The target is an acyl-CoA thioesterase from an unclassified bacterium.

Target sequence: MISYTFSTKVFYKDIDKMGIVYYSRYLEFFEQARTETLNNINLKIKNLEILGFYLPVIKVECTYLKSVRLEDIINIKCRIFSIPKSKLRFDYDVYKNDEKVKVASGFTEHAFLNIKKNKPVKPPTSLLNKIKAYF

Starting nanobody, numbered sequentially along the chain: QVQLQESGGGLVQPGGSLRLSCAASGSPISRYLVGWYRQPPGKQREWVATIFPSGTTPYADSVKGRFAISRDNAKNTVYLQMNDLKPEDTAVYYCNALRRFRLSWGQGTQVTVSS

Backbone model:
């Protein structure tokens, strides 16, 4: 299993007029967390792009449990539970108060697309080799 | 929905240069993965170069070092600078734009490299 926790502070750009985090901002928090998770295993997105692969999101879910406000510090625990066969899945749990209060959860699923053929493909071997090291 | 129009093709001598333009309308081109492809006479369309939203620019081996892809966000246009042109570069050149799974193609522009 791969696991990494990305932490960030909520800023004014993240909140709505009611003073709470606007619901779509969680998807951006997910993106930051998965990018850092991949960086932590030396799997940079730009290296995949150079090899001609694009990882579009094909499915996303977010369940909102509790409000988050300006200057709250949130922790996004990002996990990969399985070696990808056709799709790469990230699971997210979002906390405040030093991981004591769960505020949201969700997942994203990503396809592997070959830019040369503009078609879905199997995961690149280089990506699989890096992920397999944690299983 | 983005619409694409290519321009800048023509007849050129071997060793010459051309700059192709892929002008976009309807949406900011900077949000798209934009590729150049070419279809030589009687052959299948083949990939040439891509520019990602991140600015990463992979090239096909056959054009690496001779072609350069770039993006001008203010003009909403992607360019393909083609230098040291060879007869093998003769083809109809197409651009496309991809975001998520929505793919849009231009109509193509003819490049002919001959004496």
């Amino acid at each position: 299993m791969i696991s990494y926790t990305f932490s960030t502070k909520v800023f004014y750009k993240d909140i709505d007029k009611m003073g709470i985090v606007y619901y779509s901002r969680y998807l951006e928090f997910f993106e930051q967390a998965r990018t850092e998770t991949l960086n932590n295993i030396n799997l940079k997105i730009k290296n995949l792009e150079i090899l001609g692969f694009y990882l579009p999101v094909i499915k996303v879910e977010c369940t909102y449990l509790k409000s988050v406000r300006l200057e709250d510090i949130i922790n996004i625990k990002c996990r990969i539970f399985s070696i990808p066969k056709s799709k790469l899945r990230f699971d997210y749990d979002v906390y405040k108060n030093d991981e004591k209060v769960k505020v949201a959860s969700g997942f994203t699923e990503h396809a592997f697309l070959n830019i040369k053929k503009n078609k879905p493909v199997k995961p690149p071997t280089s990506l699989l080799n890096k992920i397999k090291a944690y299983f | 929905q983005v619409q694409l129009q290519e321009s800048g093709g023509g007849l050129v001598q071997p060793g010459g240069s051309l700059r192709l333009s892929c002008a976009a309308s309807g949406s900011p081109i900077s949000r798209y993965l934009v590729g150049w492809y070419r279809q030589p006479p009687g052959k299948q369309r083949e990939w040439v170069a891509t520019i990602f939203p991140s600015g990463t620019t992979p090239y096909a081996d056959s054009v690496k070092g001779r072609f350069a892809i770039s993006r001008d966000n203010a003009k909403n246009t992607v360019y393909l600078q083609m230098n040291d042109l060879k007869p093998e570069d003769t083809a109809v050149y197409y651009c496309n734009a991809l975001r998520r799974f929505r793919l849009s193609w231009g109509q193509g522009t003819q490049v002919t490299v001959s004496s």

All structures and binding effects here are computed predictions, and none has been measured.

The starting nanobody, our first template, and a mutant with Leu33 to Ile, Thr50 to Ser and Leu103 to Asn bind about equally: true or false? False; the mutant is predicted to bind better. In CDR3, Leu103 lay against the target's Asn118, and Asn103 now hydrogen bonds to it, a plausible gain from pairing two amides. The framework's Tyr37 loses its own bond to Asn118, while the backbone of binder Arg100 gains one to target Tyr54. Ile33 in CDR1 keeps its contact with Tyr54, but both it and the smaller Ser50 in CDR2 draw back from target Ile115. The three replacements share the credit, and this mutant becomes the template.

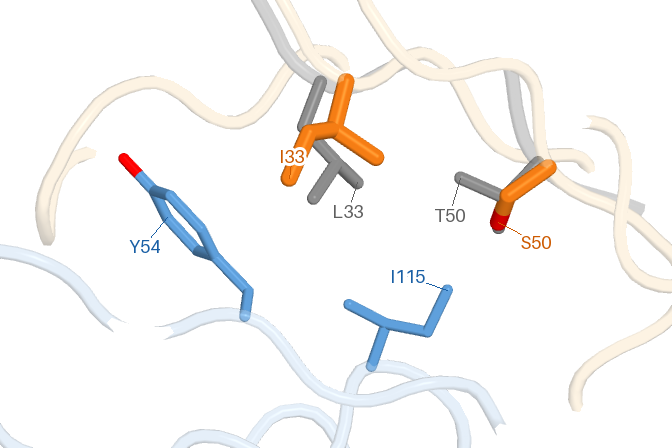
Leu33 to Ile and Thr50 to Ser near target Tyr54 and Ile115, with old side chains gray, new ones orange and target residues blue. These views use one predicted model apiece and draw its polar contacts as dashes; the discussion ignores those that don't recur across predictions.

Is a mutant with Pro58 to Tyr and Leu98 to Arg a stronger or weaker binder than the template? Far weaker, by prediction. Pro58 in CDR2 rested on the target's Ile50, and Leu98 in CDR3 on its Tyr54. The mutant cannot be placed reliably, so its contacts are unknown. A bulky ring and a long charged chain may be poor substitutes for two compact nonpolar residues. The template stays.

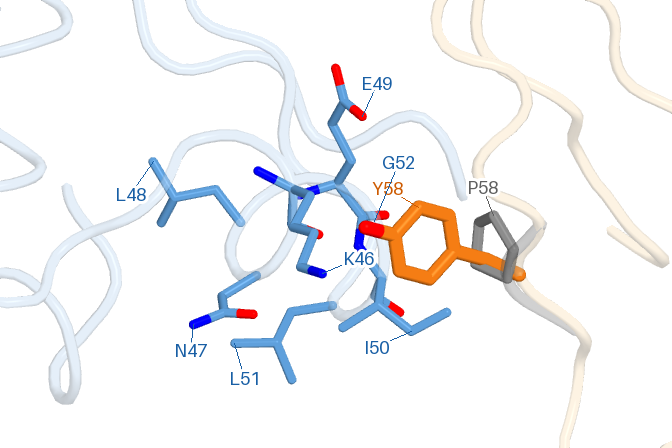
Pro58 to Tyr beside target Lys46 through Gly52, with the mutant laid onto the template's pose.

Which binds more strongly, the template or a mutant with Thr57 to Leu and Arg100 to Gly? The mutant appears stronger in the prediction. Leu57 in CDR2 only grazes target Ile50, as threonine did. Gly100 in CDR3 keeps the hydrogen bond to target Tyr54, which uses the backbone and needs no arginine side chain. These unchanged contacts do not explain the gain. Both replacements carry forward into the new template.

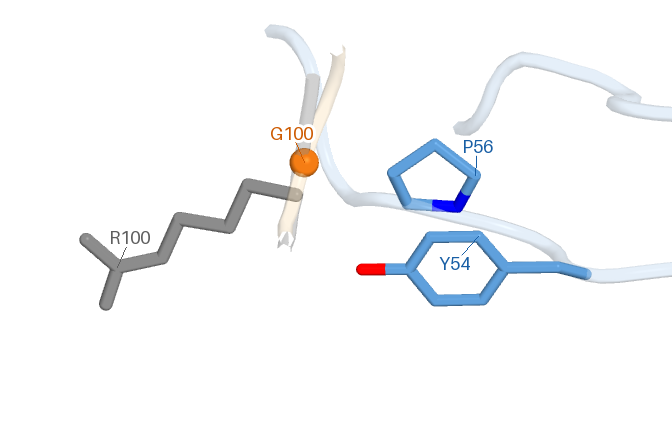
Arg100 to Gly near target Tyr54 and Pro56.

Is binding impaired by Ser50 to Thr, Thr56 to Asn and Phe101 to Pro? Yes, it is predicted to be severely impaired. Phe101 in CDR3 covered a hydrophobic patch formed by the target's Pro56, Ile58, Ala111 and Leu113, whereas proline just brushes Pro56 and Val57. In CDR2, Asn56 keeps threonine's hydrogen bond to target Glu49 but loses its close fit against Glu49 and Ile50. Binder Pro58 also leaves Ile50. Thr50 regains target Ile115, and binder Tyr37 and Asn96 bond to target Asn118, but these gains seem not to offset the lost nonpolar contact. We keep the template.

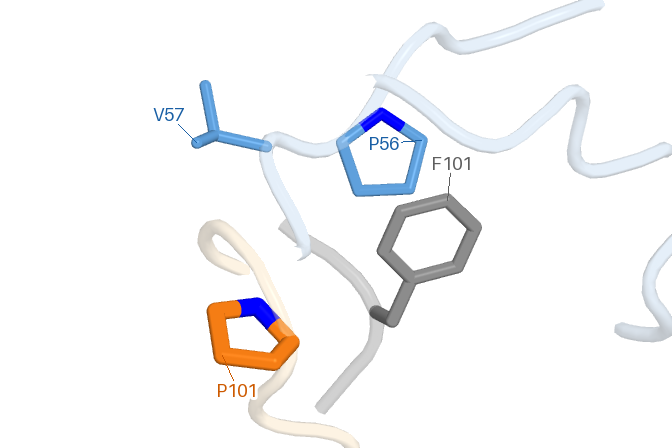
Phe101 to Pro near target Pro56 and Val57, with the old binder laid onto the new pose.

True or false: Gly100 to Trp, Phe101 to Asp and Asn103 to Tyr together leave binding about the same? False; the modelled binding is worse. Trp100 preserves the backbone bond to target Tyr54, but Asp101 makes no lasting contact with the patch that phenylalanine covered. A carboxylate is costly to remove from water and probably ill suited to that surface. Tyr103 leans against target Asn118 instead of hydrogen bonding to it, and binder Tyr37 takes over the bond. None of these replacements is kept.

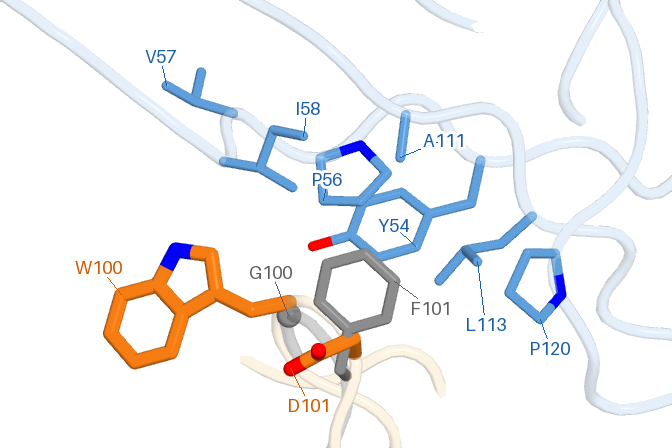
Gly100 to Trp and Phe101 to Asp near target Tyr54, Pro56, Ile58, Ala111 and Leu113.

Do Pro58 to Thr and Asn96 to Arg make a stronger or weaker binder? A much weaker one, as computed. Thr58 trades proline's nonpolar contact with target Ile50 for a hydrogen bond to its backbone. In CDR3, Asn96 hardly reached target Asn118, while Arg96 bonds to both Asn118 and the backbone of Ile115. Meanwhile binder Asn103 loses its bond to Asn118, and Phe101 loses touch with target Ala111. The new hydrogen bonds may come at the expense of a better existing fit. The template is unchanged.

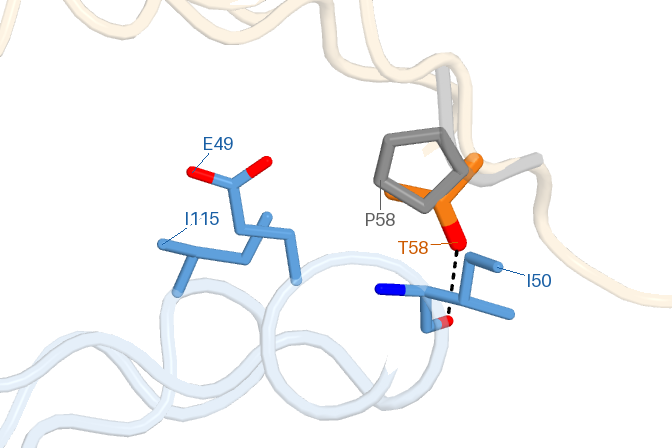
Pro58 to Thr near target Glu49, Ile50 and Ile115.

Rank a mutant with Ile33 to Leu, Thr56 to Arg and Phe101 to Lys against the template: which binds more strongly? The template is predicted to, by a wide margin. In its model, Ile33 touches target Tyr54 and Ile115, Thr56 fits against Glu49 and Ile50, and Phe101 covers the hydrophobic patch. The mutant has no trustworthy pose. Arginine might seem a natural partner for Glu49, but it is much longer than threonine, and lysine brings a charge to a nonpolar site. Either could contribute, and the template stays.

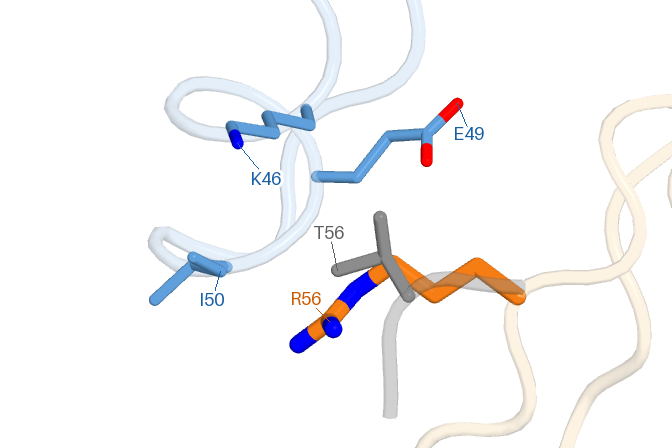
Thr56 to Arg near target Lys46, Glu49 and Ile50.

Does binding suffer with Leu98 to Ile, Gly100 to Ala and Phe101 to Pro? No, predicted binding is about preserved. Pro101 has no steady hold on the target, but its neighbors reach parts of the vacated patch. Ile98 keeps target Tyr54 and adds Leu113, while Ala100 meets Pro56 in place of the backbone bond to Tyr54. Binder Tyr37 and Asn96 also gain bonds to target Asn118. These contacts may compensate, so losing Phe101 is not always costly and may not alone explain the earlier Pro101 result. With no clear gain, we keep the template.

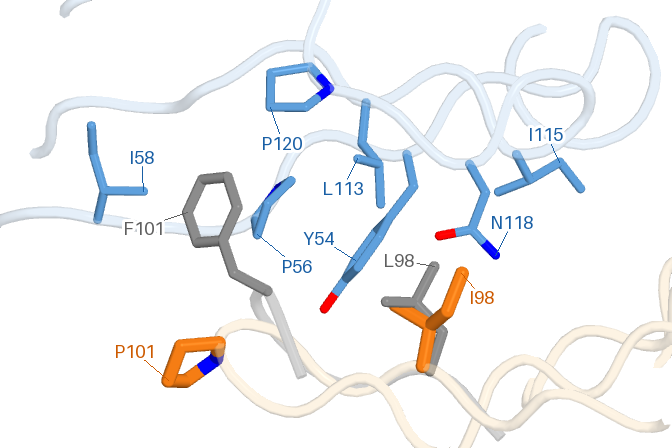
Leu98 to Ile and Phe101 to Pro near target Tyr54, Pro56, Ile58 and Leu113.

A mutant with Ser50 to Arg, Thr56 to Phe and Arg99 to Tyr binds about as well as the template: true or false? False; it is expected to bind far worse. Ser50 and CDR3's Arg99 only skimmed target Ile115 and Tyr54, respectively, while Thr56 bonded to Glu49. No dependable pose emerges for the mutant. Phenylalanine has no hydroxyl for Glu49, and arginine may be too large for serine's place, though neither idea is tested alone. The mutant is set aside.

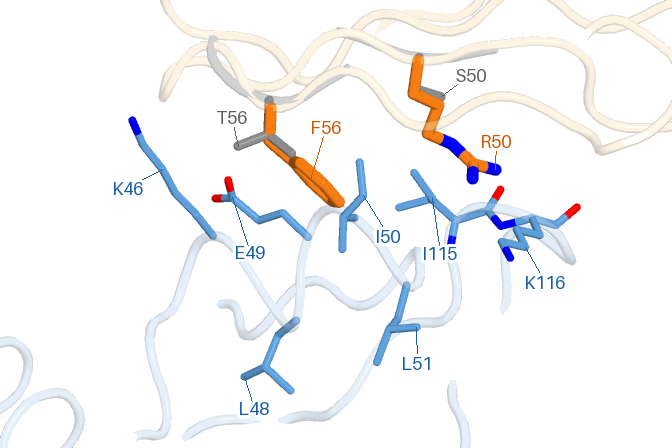
Thr56 to Phe and Ser50 to Arg near target Glu49, Ile50, Ile115 and Lys116, with the mutant laid onto the template's pose.

With Thr56 to Asn and Phe101 to His, is the mutant stronger or weaker? The prediction is far weaker. Asn56 bonds to target Glu49 and the backbone of Lys46, but again gives up threonine's snug contact with Glu49 and Ile50. His101 does not settle on the hydrophobic patch, which suggests that a smaller, more polar ring cannot stand in for phenylalanine. Binder Leu98 picks up target Leu113, apparently too little to compensate. The template remains.

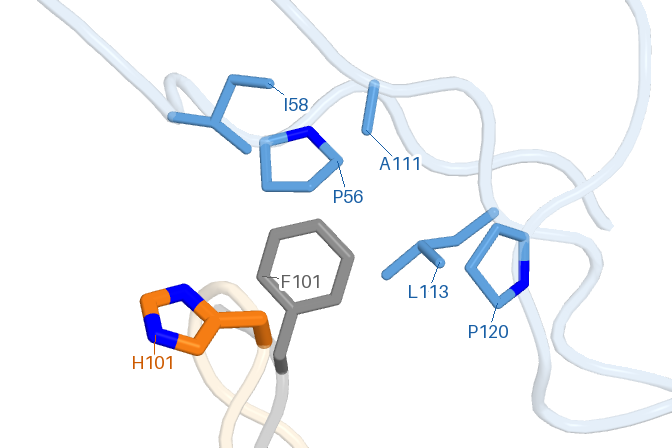
Phe101 to His near target Pro56, Ile58, Ala111, Leu113 and Pro120.

Which is the stronger binder, a mutant with Ile33 to Tyr and Ser50 to Met, or the template? The template, by a large computed margin. Ile33 sat against target Tyr54 and Ile115, with Ser50 at the edge of Ile115. The mutant's placement is too uncertain to read contacts from. Both replacements add bulk near the same target residue, so crowding is a reasonable guess. Neither is carried forward.

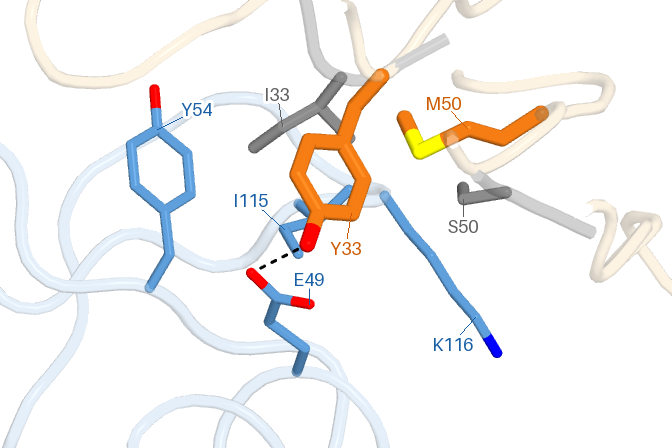
Ile33 to Tyr and Ser50 to Met near target Glu49, Tyr54, Ile115 and Lys116.

Is binding impaired by Ser54 to Asn and Arg99 to Phe? Yes, the model predicts weaker binding. Asn54 in CDR2 hydrogen bonds to target Glu49 just as serine did, and Phe99 stays as marginal to target Tyr54 as arginine was. Binder Ile33 loses contact with target Ile115, which may matter, but the contacts at the replaced positions offer no explanation. We keep the template.

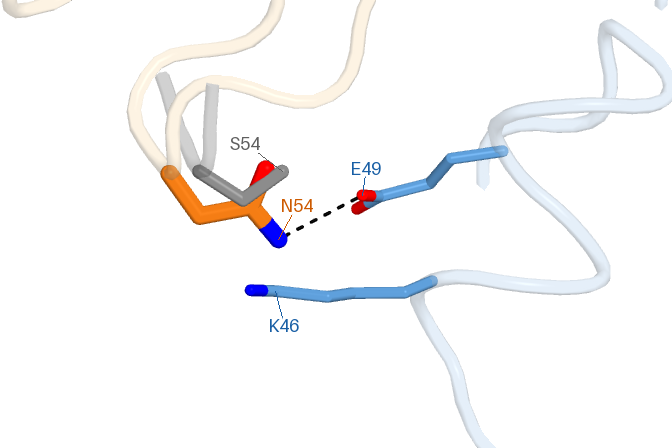
Ser54 to Asn near target Lys46 and Glu49.

True or false: a mutant with Ser50 to Thr and Pro58 to Asn is on par with the template? False; its predicted binding is far worse. Thr50 makes fuller contact with target Ile115 than serine did. Asn58 bonds to the backbone of target Glu49 and Ile50 but gives up proline's nonpolar contact with Ile50. As with Thr58, polar bonds seem a poor exchange here, although Thr50 may share the blame. The template stays.

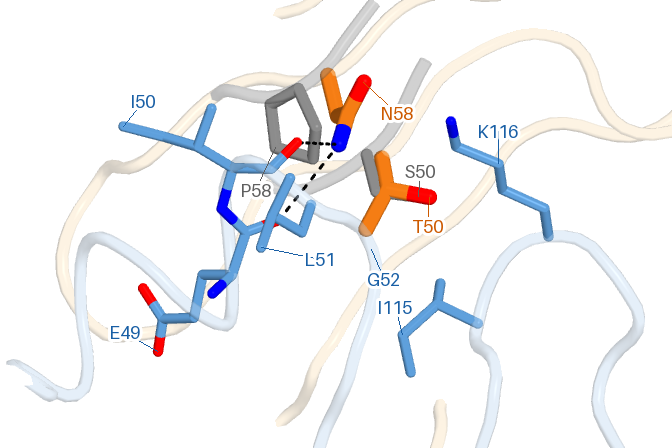
Pro58 to Asn and Ser50 to Thr near target Glu49, Ile50, Ile115 and Lys116.

Do Pro58 to Tyr and Gly100 to Glu strengthen or weaken binding? They weaken it greatly in the prediction. Tyr58 keeps target Ile50, spreads onto Leu51, Gly52 and Lys116, and bonds to the Leu51 backbone. Glu100 loses the backbone bond to target Tyr54 and only skirts Tyr54, Pro56 and Val57. That lost bond and a charge beside nonpolar residues may be the cost, but both Tyr58 mutants fare badly, so the large ring is also suspect. Both replacements are dropped.

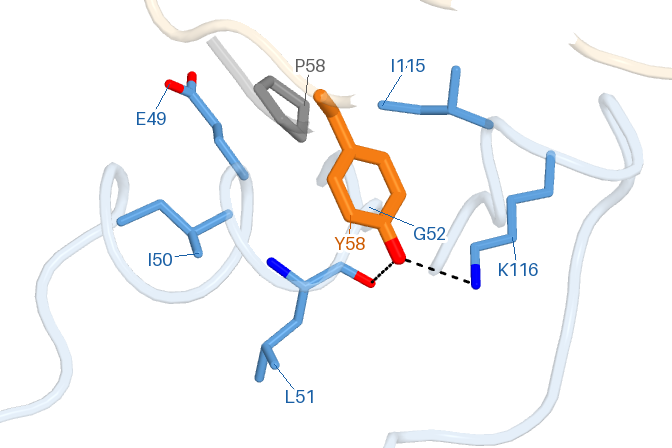
Pro58 to Tyr near target Glu49 through Gly52, Ile115 and Lys116.

How does a mutant with Phe52 to His, Leu98 to Tyr and Arg99 to Tyr rank against the template? The template is predicted to bind far more strongly. Phe52 in CDR2 lay against target Glu49 and Ile115, Leu98 met Tyr54, and Arg99 was peripheral. The mutant yields no convincing arrangement on the target. Histidine may provide too little nonpolar surface, and the tyrosines may crowd Tyr54, but their effects cannot be separated. The template holds.

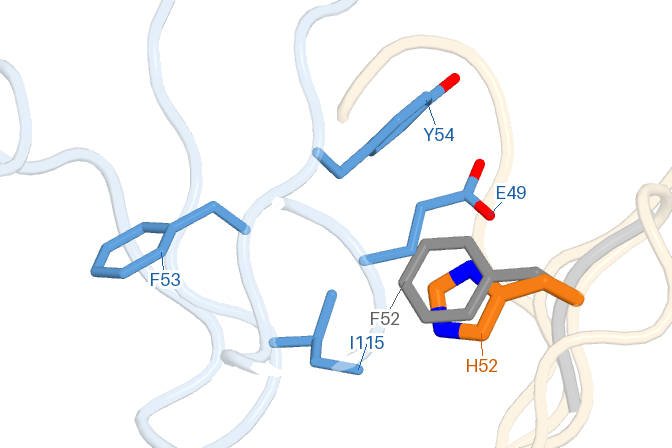
Phe52 to His near target Glu49, Phe53, Tyr54 and Ile115, with the mutant laid onto the template's pose.

Is binding impaired by Pro58 to Ile and Phe101 to Met? Not at all; it is predicted to improve. The binder's new Ile58 keeps proline's contact with target Ile50. Met101 lets go of target Pro56 but still covers the target's Ile58, Ala111 and Leu113, and binder Leu98 now reaches Leu113 too. Both replacements keep hydrophobic sites hydrophobic, and flexible methionine may let the loop settle more closely. Their separate contributions are unknown, and both are kept.

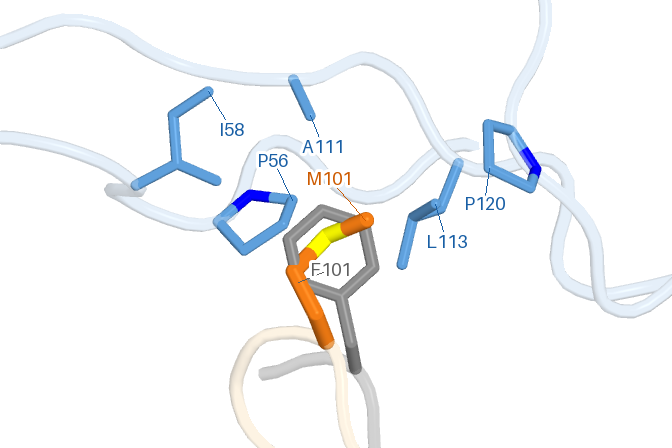
Phe101 to Met near target Pro56, Ile58, Ala111, Leu113 and Pro120.

This mutant is the best design overall, with a confidently modelled interface and far better predicted binding than the start. It carries Ile33, Ser50, Leu57, Ile58, Gly100, Met101 and Asn103.

Final sequence: QVQLQESGGGLVQPGGSLRLSCAASGSPISRYIVGWYRQPPGKQREWVASIFPSGTLIYADSVKGRFAISRDNAKNTVYLQMNDLKPEDTAVYYCNALRGMRNSWGQGTQVTVSS

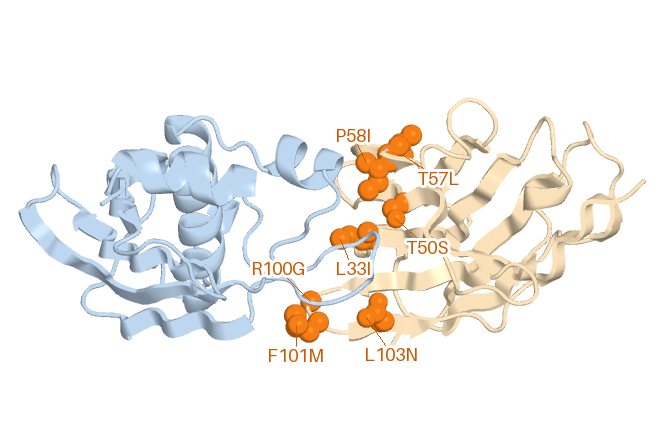
The whole final complex, with the target pale blue, the binder pale orange and side chains that differ from the start as orange spheres.

For this target, the predictions favor nonpolar contact supported by a few hydrogen bonds, though every lesson comes from combined replacements. Binder position 101 suits Met or Phe against the target's Ile58, Ala111 and Leu113, with proline tolerated only alongside Ile98 and Ala100. Position 58 suits Ile or Pro against target Ile50. Aliphatic residues at 33 and 98, together with Phe52, cover target Tyr54 and Ile115, while framework Trp47 rests against target Lys116.

The favored polar contacts come from binder Ser54 and Thr56 to target Glu49, Asn103 to Asn118, Tyr37 to the Ile115 backbone, and the Gly100 backbone to Tyr54. The predictions argue against charged or polar side chains at 101, polar ones at 58, added bulk at 33, 50 and 98, and replacing Thr56. Above all, they discourage giving up a close nonpolar fit for extra hydrogen bonds.